The target is a septum formation-related domain-containing protein from Actinomycetes.

Target sequence: MTPQRLQTLWWSWASSAAPGQSPVEDATGQYCGDSQPFGVWLVAGTASGTADRHCQVPAALPLAGPAAAQVTKDQNDCAAFLAAAKGEVLLDGKPVQLEKMEPTKITYETEQGSKEGFSCGLWFRANPLSPGQHTLTLRGSSGSFANEVNYDLAVVKL

Starting minibinder sequence: VRRFSRAFRRQARRFLELYDSGPSPDELRLARDQFIFTLEQLAERDGVSKDFDLDALERMDPDDLHDLLRRHDAIDRFADAAR

Computed backbone of the complex, before any changes:
């Protein structure tokens, strides 16, 4: 899956939920499975602060998500966000390599309809997890943006 | 409930789009499995006011699921237009 496609799927997933039900706003993880794209399981940071989430995840699906991500109208704004971006992803307490995704034009779905923008950030991908309990930590910052999400993942065989 | 939730309807339309895109048999089966997983989570969280028998859905192959979801999508579009 290309960086453009991953970022398109993710922003569509994050932006198309009803108010208060988006995966970014989700205080507990109860909405983590809503409207997931097929073939991957997405995870989300938060707009600010911290969140502790519990989520059931299908075992057969690779995981993906951002430590720090933004979509902007102006490509230079996304480049500035990325240049200042820092991130860390821990899977079962172990660091996962981050992919630096340069500003890429995307068209993504929102509750209000289709939008265009430039998406960029520090992203991770992981192979499908074994059934059972796992932990996933997403940390990221850029400028005044900062977030940390701690997932308890219950991975379930399909 | 007279209509499916927004989350369900969106997943159903995504499945229909995937089906029409000509996926591999493995991709299609995984998508079917993932759709049923999502439906089970929605039923658990939101209660069991669904028009679907979850046990029957679990046994459907992707073609049967496609035909079922196509019929429900047409009903939903008609109901939206009538509002």
């Amino acid at each position: 899956m290309t960086p453009q496609r991953l970022q398109t799927l993710w922003w569509s997933w994050a932006s198309s939920a009803a108010p208060g039900q988006s995966p970014v706003e989700d205080a507990t993880g109860q909405y983590c499975g809503d409207s997931q794209p097929f073939g991957v399981w997405l995870v989300a940071g938060t707009a600010s602060g911290t969140a502790d989430r519990h989520c059931q995840v299908p075992a057969a699906l690779p995981l993906a998500g951002p430590a720090a991500a933004q979509v902007t109208k102006d490509q230079n704004d996304c480049a500035a966000f990325l240049a200042a971006a820092k991130g860390e992803v821990l899977l079962d307490g172990k660091p996962v390599q981050l992919e630096k995704m340069e500003p890429t034009k995307i068209t993504y779905e929102t509750e209000q309809g289709s939008k265009e923008g430039f998406s960029c950030g520090l992203w991770f991908r992981a192979n499908p997890l074994s059934p059972g309990q796992h932990t996933l930590t997403l940390r990221g910052s850029s400028g005044s943006f900062a977030n940390e999400v701690n997932y308890d993942l219950a991975v379930v065989k399909l | 409930v007279r209509r499916f939730s927004r989350a369900f309807r969106r997943q159903a339309r995504r499945f229909l789009e995937l089906y029409d895109s000509g996926p591999s048999p493995d991709e299609l089966r995984l998508a079917r499995d993932q759709f049923i997983f999502t439906l089970e989570q929605l039923a658990e969280r939101d209660g069991v006011s669904k028009d679907f028998d979850l046990d029957a859905l679990e046994r459907m192959d992707p073609d049967d699921l496609h035909d079922l979801l196509r019929r429900h999508d047409a009903i939903d579009r008609f109901a939206d237009a009538a509002r």

All structures and binding effects described here are computed, not measured.

The first mutant is Phe37→Ser, in the binder's second helix, where the ring lies against the target's Trp41, Gln56, Val57, Pro58 and Leu158. Predicted binding is much weaker. Serine only grazes Pro58 and Leu158, and is probably too small and polar to cover this largely hydrophobic patch. The starting design remains the parent, the best so far and the base for further changes.

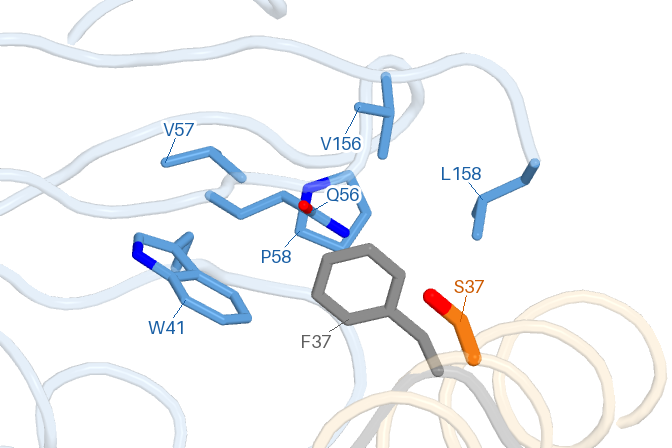
Phe37→Ser, with the old side chain gray, the new one orange, and target residues including Trp41, Pro58 and Leu158 blue. Each close-up shows one of several predicted models, with close polar atoms joined by dashes; the text goes by what most predictions agree on, which may be fewer bonds.

Gln11→Glu/Phe35→Met/Arg45→Gln spans the first two helices. Gln11 touches target Ser35 and Gln36, Phe35 meets target Phe38, and Arg45 contacts target Gln30 and Tyr31 while forming a salt bridge with Asp34. Computed binding goes down sharply, and the binder cannot be placed reliably. Removing a positive charge and adding a negative one near Asp34 may contribute.

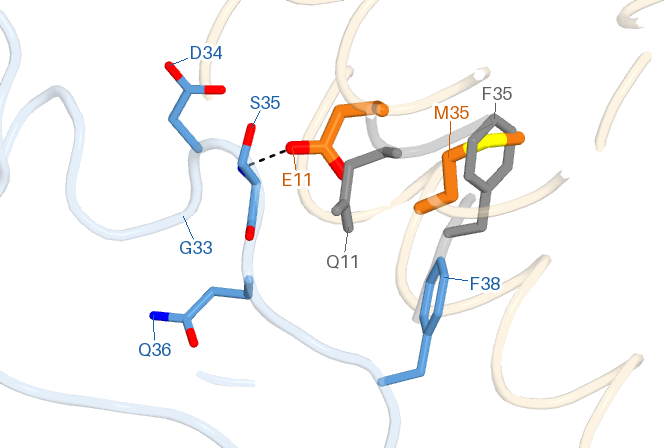
Gln11→Glu/Phe35→Met beside target Asp34, Ser35, Gln36 and Phe38.

Leu18→Tyr replaces a first-helix residue resting on target Phe38. The change is predicted to be helpful and is kept. Tyrosine meets the same ring, perhaps offering it a broader, aromatic surface, while binder Gln11 shifts its packing from target Ser35 to Phe38.

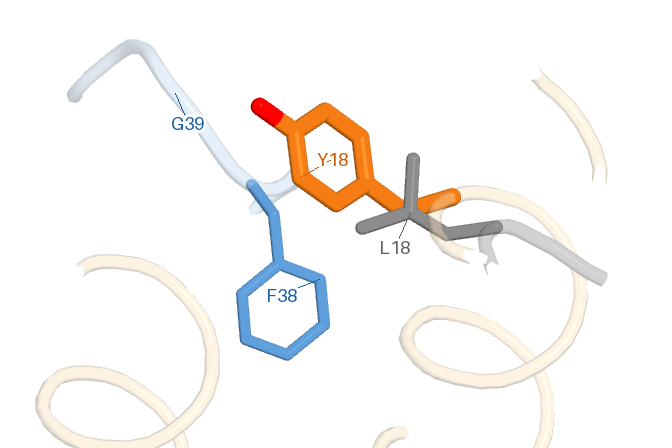
Leu18→Tyr with target Phe38 and Gly39.

One turn away, Arg14→Leu alters a residue that lies against target Ser35 and Phe38, hydrogen-bonds to the Ser35 backbone and pairs with Glu109. The modelled interaction gets stronger, making this the parent. Leucine gives up both polar links but keeps the packing, and binder Arg6 now reaches target Ala18. Nonpolar cover beside Phe38 seems worth more than those links.

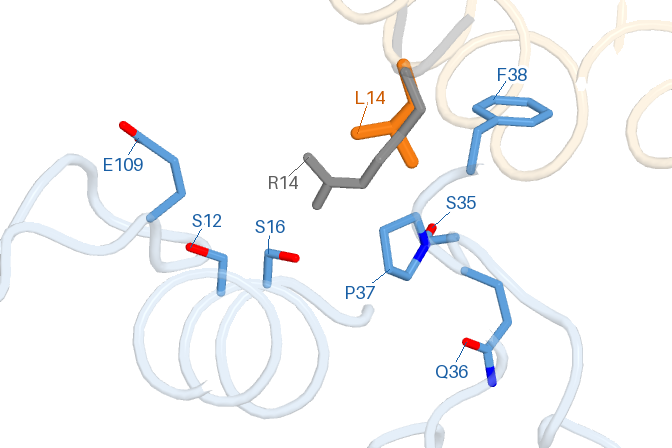
Arg14→Leu near target Ser35, Phe38 and Glu109.

Next comes Arg10→Tyr/Phe15→His/Tyr18→Arg/Gln34→Glu. In the parent, Arg10 hydrogen-bonds to target Ser16 and Ser35, Phe15 and Tyr18 flank target Phe38, and Gln34 bonds to the target backbone at Pro37 and Gly39. The set is predicted to be highly deleterious. No dependable bound structure emerges, though more polar surroundings would plausibly suit Phe38 poorly.

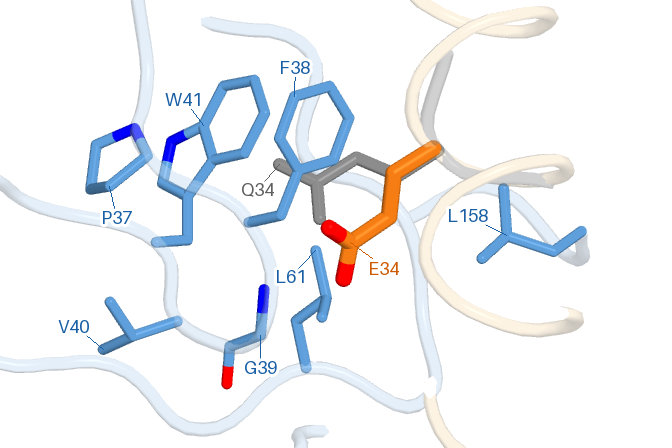
Gln34→Glu, overlaid on the parent's pose, with target Pro37, Phe38 and Gly39.

Arg10→Gln/Ala31→Val/Gln34→Glu revisits two of those hydrogen-bonding residues, along with a second-helix alanine that touches target Phe38. Predicted binding is far weaker. Gln10 still bonds to both target serines and Val31 still meets Phe38, but Glu34 loses the bond to target Pro37. Binder Gln11 and Leu30 also slip off target Phe38 and Leu61, respectively. Glutamate cannot donate a hydrogen bond to a backbone carbonyl, and valine may crowd the ring; either could matter.

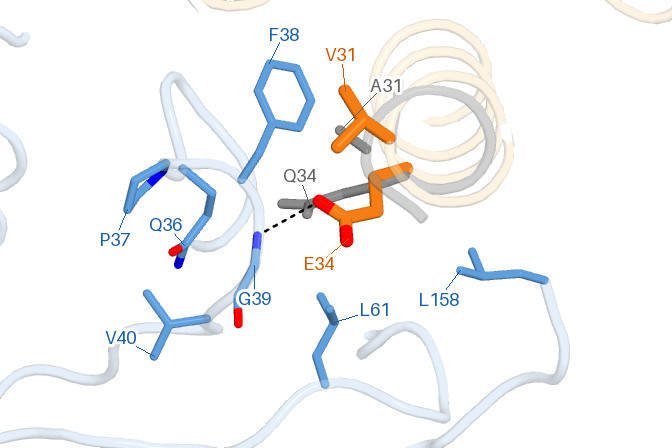
Ala31→Val/Gln34→Glu among target Pro37, Phe38, Gly39 and Leu61.

In Ala7→Leu/Leu30→Ile/Thr38→Ile/Gln41→Arg, the original Ala7 and Thr38 just brush target Asp34 and Gly33, respectively, while Leu30 touches target Leu61 and Gln41 bonds to target Gln56. Computed binding goes up, and all four changes are carried forward. Leu7 now rests on Asp34 and Ile38 on target Trp41, while Ile30 and Arg41 keep their partners. Binder Gln34 adds a bond to the backbone of target Val40. The larger side chains may fill gaps, but no single change can be credited.

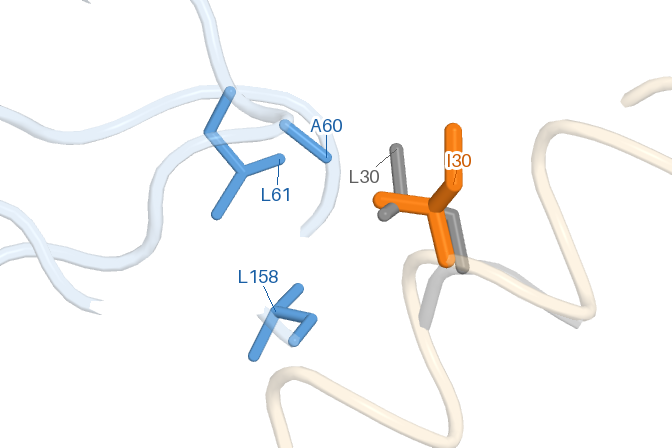
Leu30→Ile next to target Ala60, Leu61 and Leu158.

Asp55→Gly falls in the third helix, at a position with no lasting target contact. It is predicted to be neutral and is not kept. Glycine makes no stable contact either, as expected away from the interface.

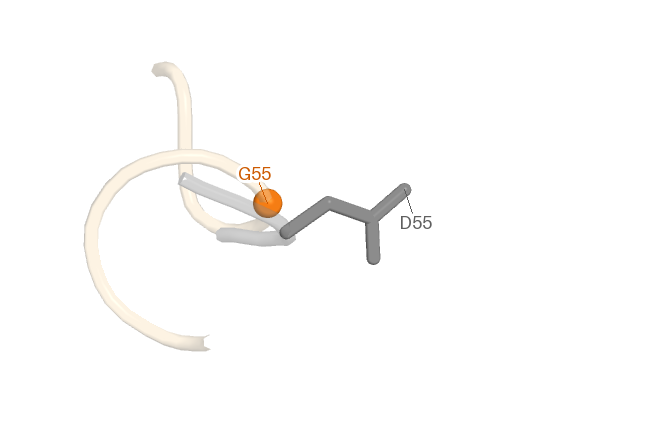
Asp55→Gly, with no target residue near enough to draw.

Arg10→Glu/Gln11→Met/Arg13→Tyr/Ile30→Tyr involves Arg10's bond to target Ser16, Gln11's bonds to the target backbone at Ser35 and Gln36, Arg13's salt bridge with target Glu109, and Ile30's contact with target Leu61. The modelled interaction gets much weaker. Glu10 bonds to Ser35, Met11 touches only target Phe38, Tyr13 has no steady partner, and Tyr30 turns to target Ala59, Ala60 and Leu158. Binder Phe37 also leaves target Trp41. The new contacts apparently cannot make up for those lost.

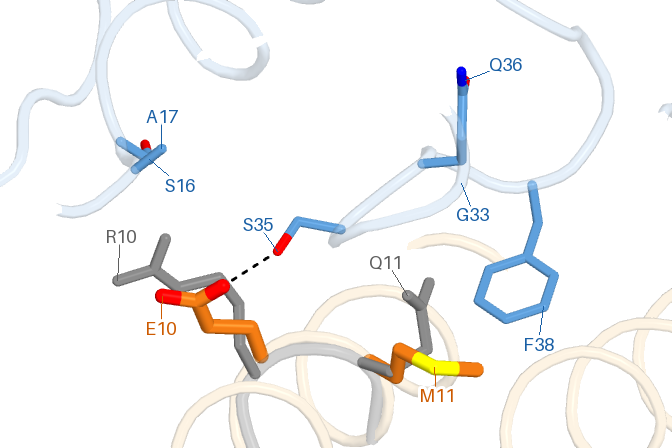
Arg10→Glu/Gln11→Met facing target Ser16, Ser35, Gln36 and Phe38.

Leu7→His/Leu14→Gln/Ile38→Arg/Leu42→Phe replaces four aliphatic residues. Leu7 and, faintly, Leu42 touch target Asp34, Leu14 covers target Ser35 and Phe38, and Ile38 meets target Trp41. The combination is predicted to be very harmful. His7 and Phe42 find no steady partner. Gln14 and Arg38 bond to the target backbone from Ser35 to Pro37, but binder Gln11 loses its own bonds there and Arg38 leaves Trp41. The polar newcomers may compete with Gln11 for this loop.

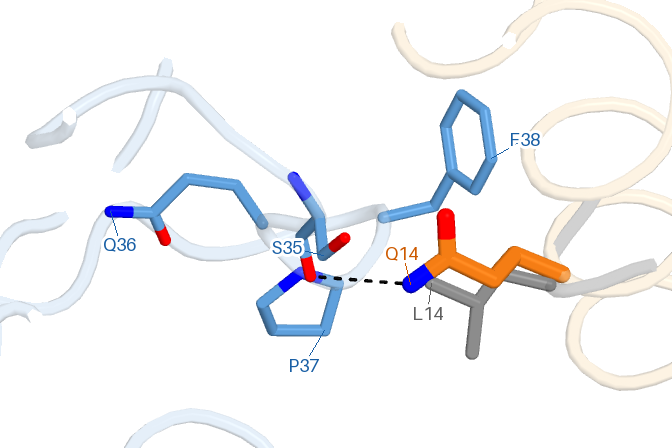
Leu14→Gln along target Ser35, Gln36, Pro37 and Phe38.

Gln11→Asn acts alone on the residue that bonds to the backbone of target Ser35 and Gln36 and leans on Phe38. Computed binding goes down. Asparagine hardly reaches any of the three, and binder Gln34 loses its bond to target Val40. Since the amide is retained on a chain one carbon shorter, reach is the likely issue.

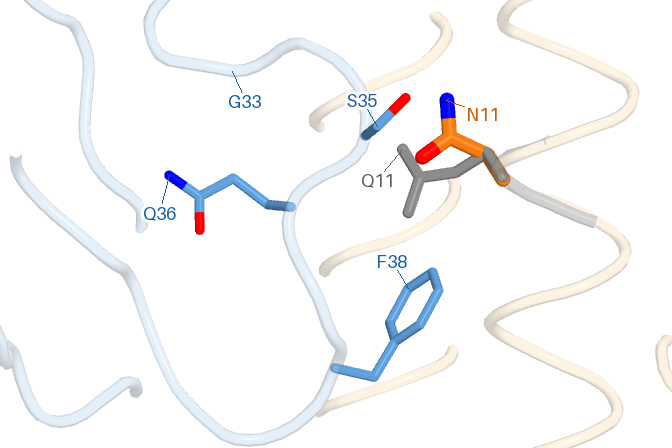
Gln11→Asn with target Ser35, Gln36 and Phe38.

Another mutant is Arg6→Lys/Leu14→Ala/Tyr18→Ile/Arg45→Ser. Arg6 skims target Ala18 and Gln21, Leu14 and Tyr18 border target Phe38, and Arg45 engages target Gln30, Tyr31 and Asp34. Predicted binding is substantially weaker. Ala14 and Ile18 retain only Phe38, and Ser45 holds none of arginine's partners. Thinner packing and the loss of Arg45 probably outweigh new salt bridges from binder Lys6 and Arg3 to target Glu111 and Asp34.

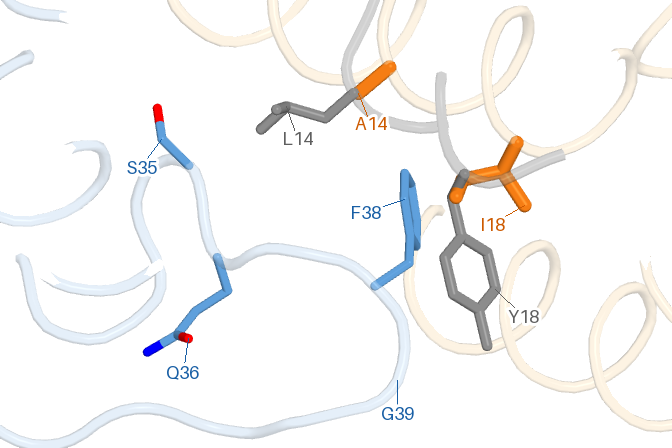
Leu14→Ala/Tyr18→Ile beside target Ser35, Phe38 and Gly39.

Leu7→His/Gln11→Thr/Ile30→Thr alters residues that contact, in turn, the target's Asp34, its Ser35 loop and its Leu61. The set is predicted to be deleterious. His7 hydrogen-bonds to Asp34 and Ser35, and Thr30 stays on Leu61, but Thr11 keeps only target Phe38. As with asparagine, a short residue at position 11 may fail to reach the backbone, though its effect is not isolated here.

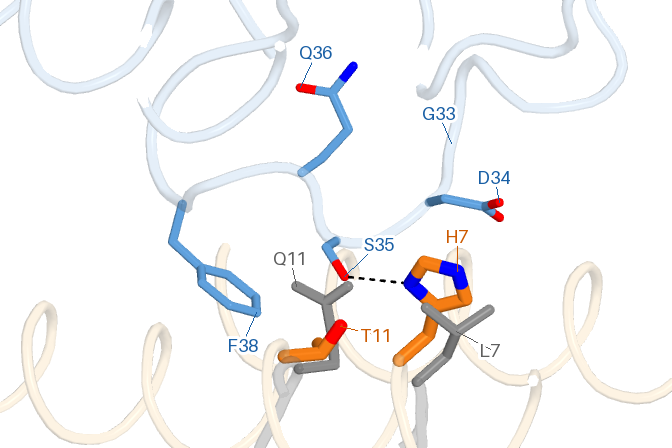
Leu7→His/Gln11→Thr near target Asp34, Ser35 and Phe38.

In Arg3→Gln/Ala43→Val/Phe78→Leu, the old Arg3 lightly touches target Gln21, and the other two have no persistent target contact. The changes are predicted to be beneficial and join the parent. Gln3 still only grazes Gln21, and Val43 and Leu78 stay off the interface, so the contacts do not explain the gain.

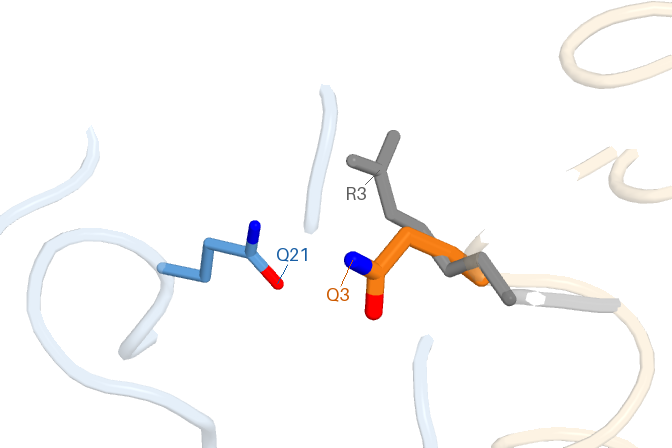
Arg3→Gln with target Gln21.

Ala31→Ser adds a hydroxyl to the small second-helix side chain lying against target Phe38. The modelled interaction gets far weaker, and the parent is retained. The mutant has no trustworthy docked arrangement. A snug, nonpolar space at position 31 would account for this and also fits the earlier mutant containing Val31.

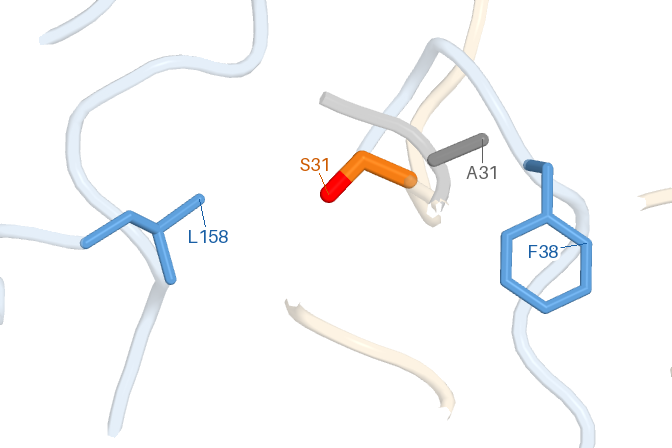
Ala31→Ser, overlaid on the parent's pose, with target Phe38 and Leu158.

The best design overall carries Arg3→Gln/Ala7→Leu/Arg14→Leu/Leu18→Tyr/Leu30→Ile/Thr38→Ile/Gln41→Arg/Ala43→Val/Phe78→Leu. Its predicted binding is much stronger than the starting design's, and its interface is modelled with confidence.

Final sequence: VRQFSRLFRRQARLFLEYYDSGPSPDELRIARDQFIFILERLVERDGVSKDFDLDALERMDPDDLHDLLRRHDAIDRLADAAR

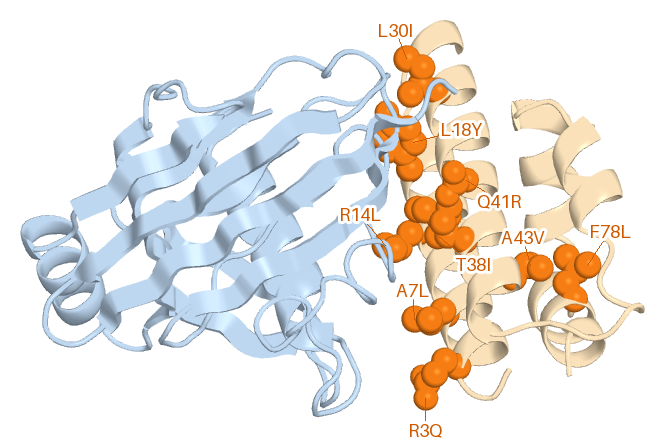
The final complex, with the target pale blue, the binder pale orange and side chains that differ from the start as orange spheres.

The predictions favor a binder that surrounds target Phe38 with largely nonpolar side chains: leucine at 14, aromatic rings at 15, 18 and 35, and a small alanine at 31. They also favor a large hydrophobic residue, Phe37, on the target patch around Trp41, Pro58 and Leu158. Binder Gln11 and Gln34 supply amides long enough to hydrogen-bond to the target backbone on either side of Phe38. Around this core, binder Leu7, Ile30 and Ile38 add packing, and Arg10, Arg41 and Arg45 meet target Ser16, Gln56 and Asp34, respectively. The evidence is clearest at binder positions 11, 14, 18, 31 and 37, each changed alone.

For strong predicted binding, avoid a small polar residue at 37, a hydroxyl at 31 and a shorter side chain at 11. Combined changes also argue, less directly, against acidic residues at 10, 11 or 34 and against giving up Arg45.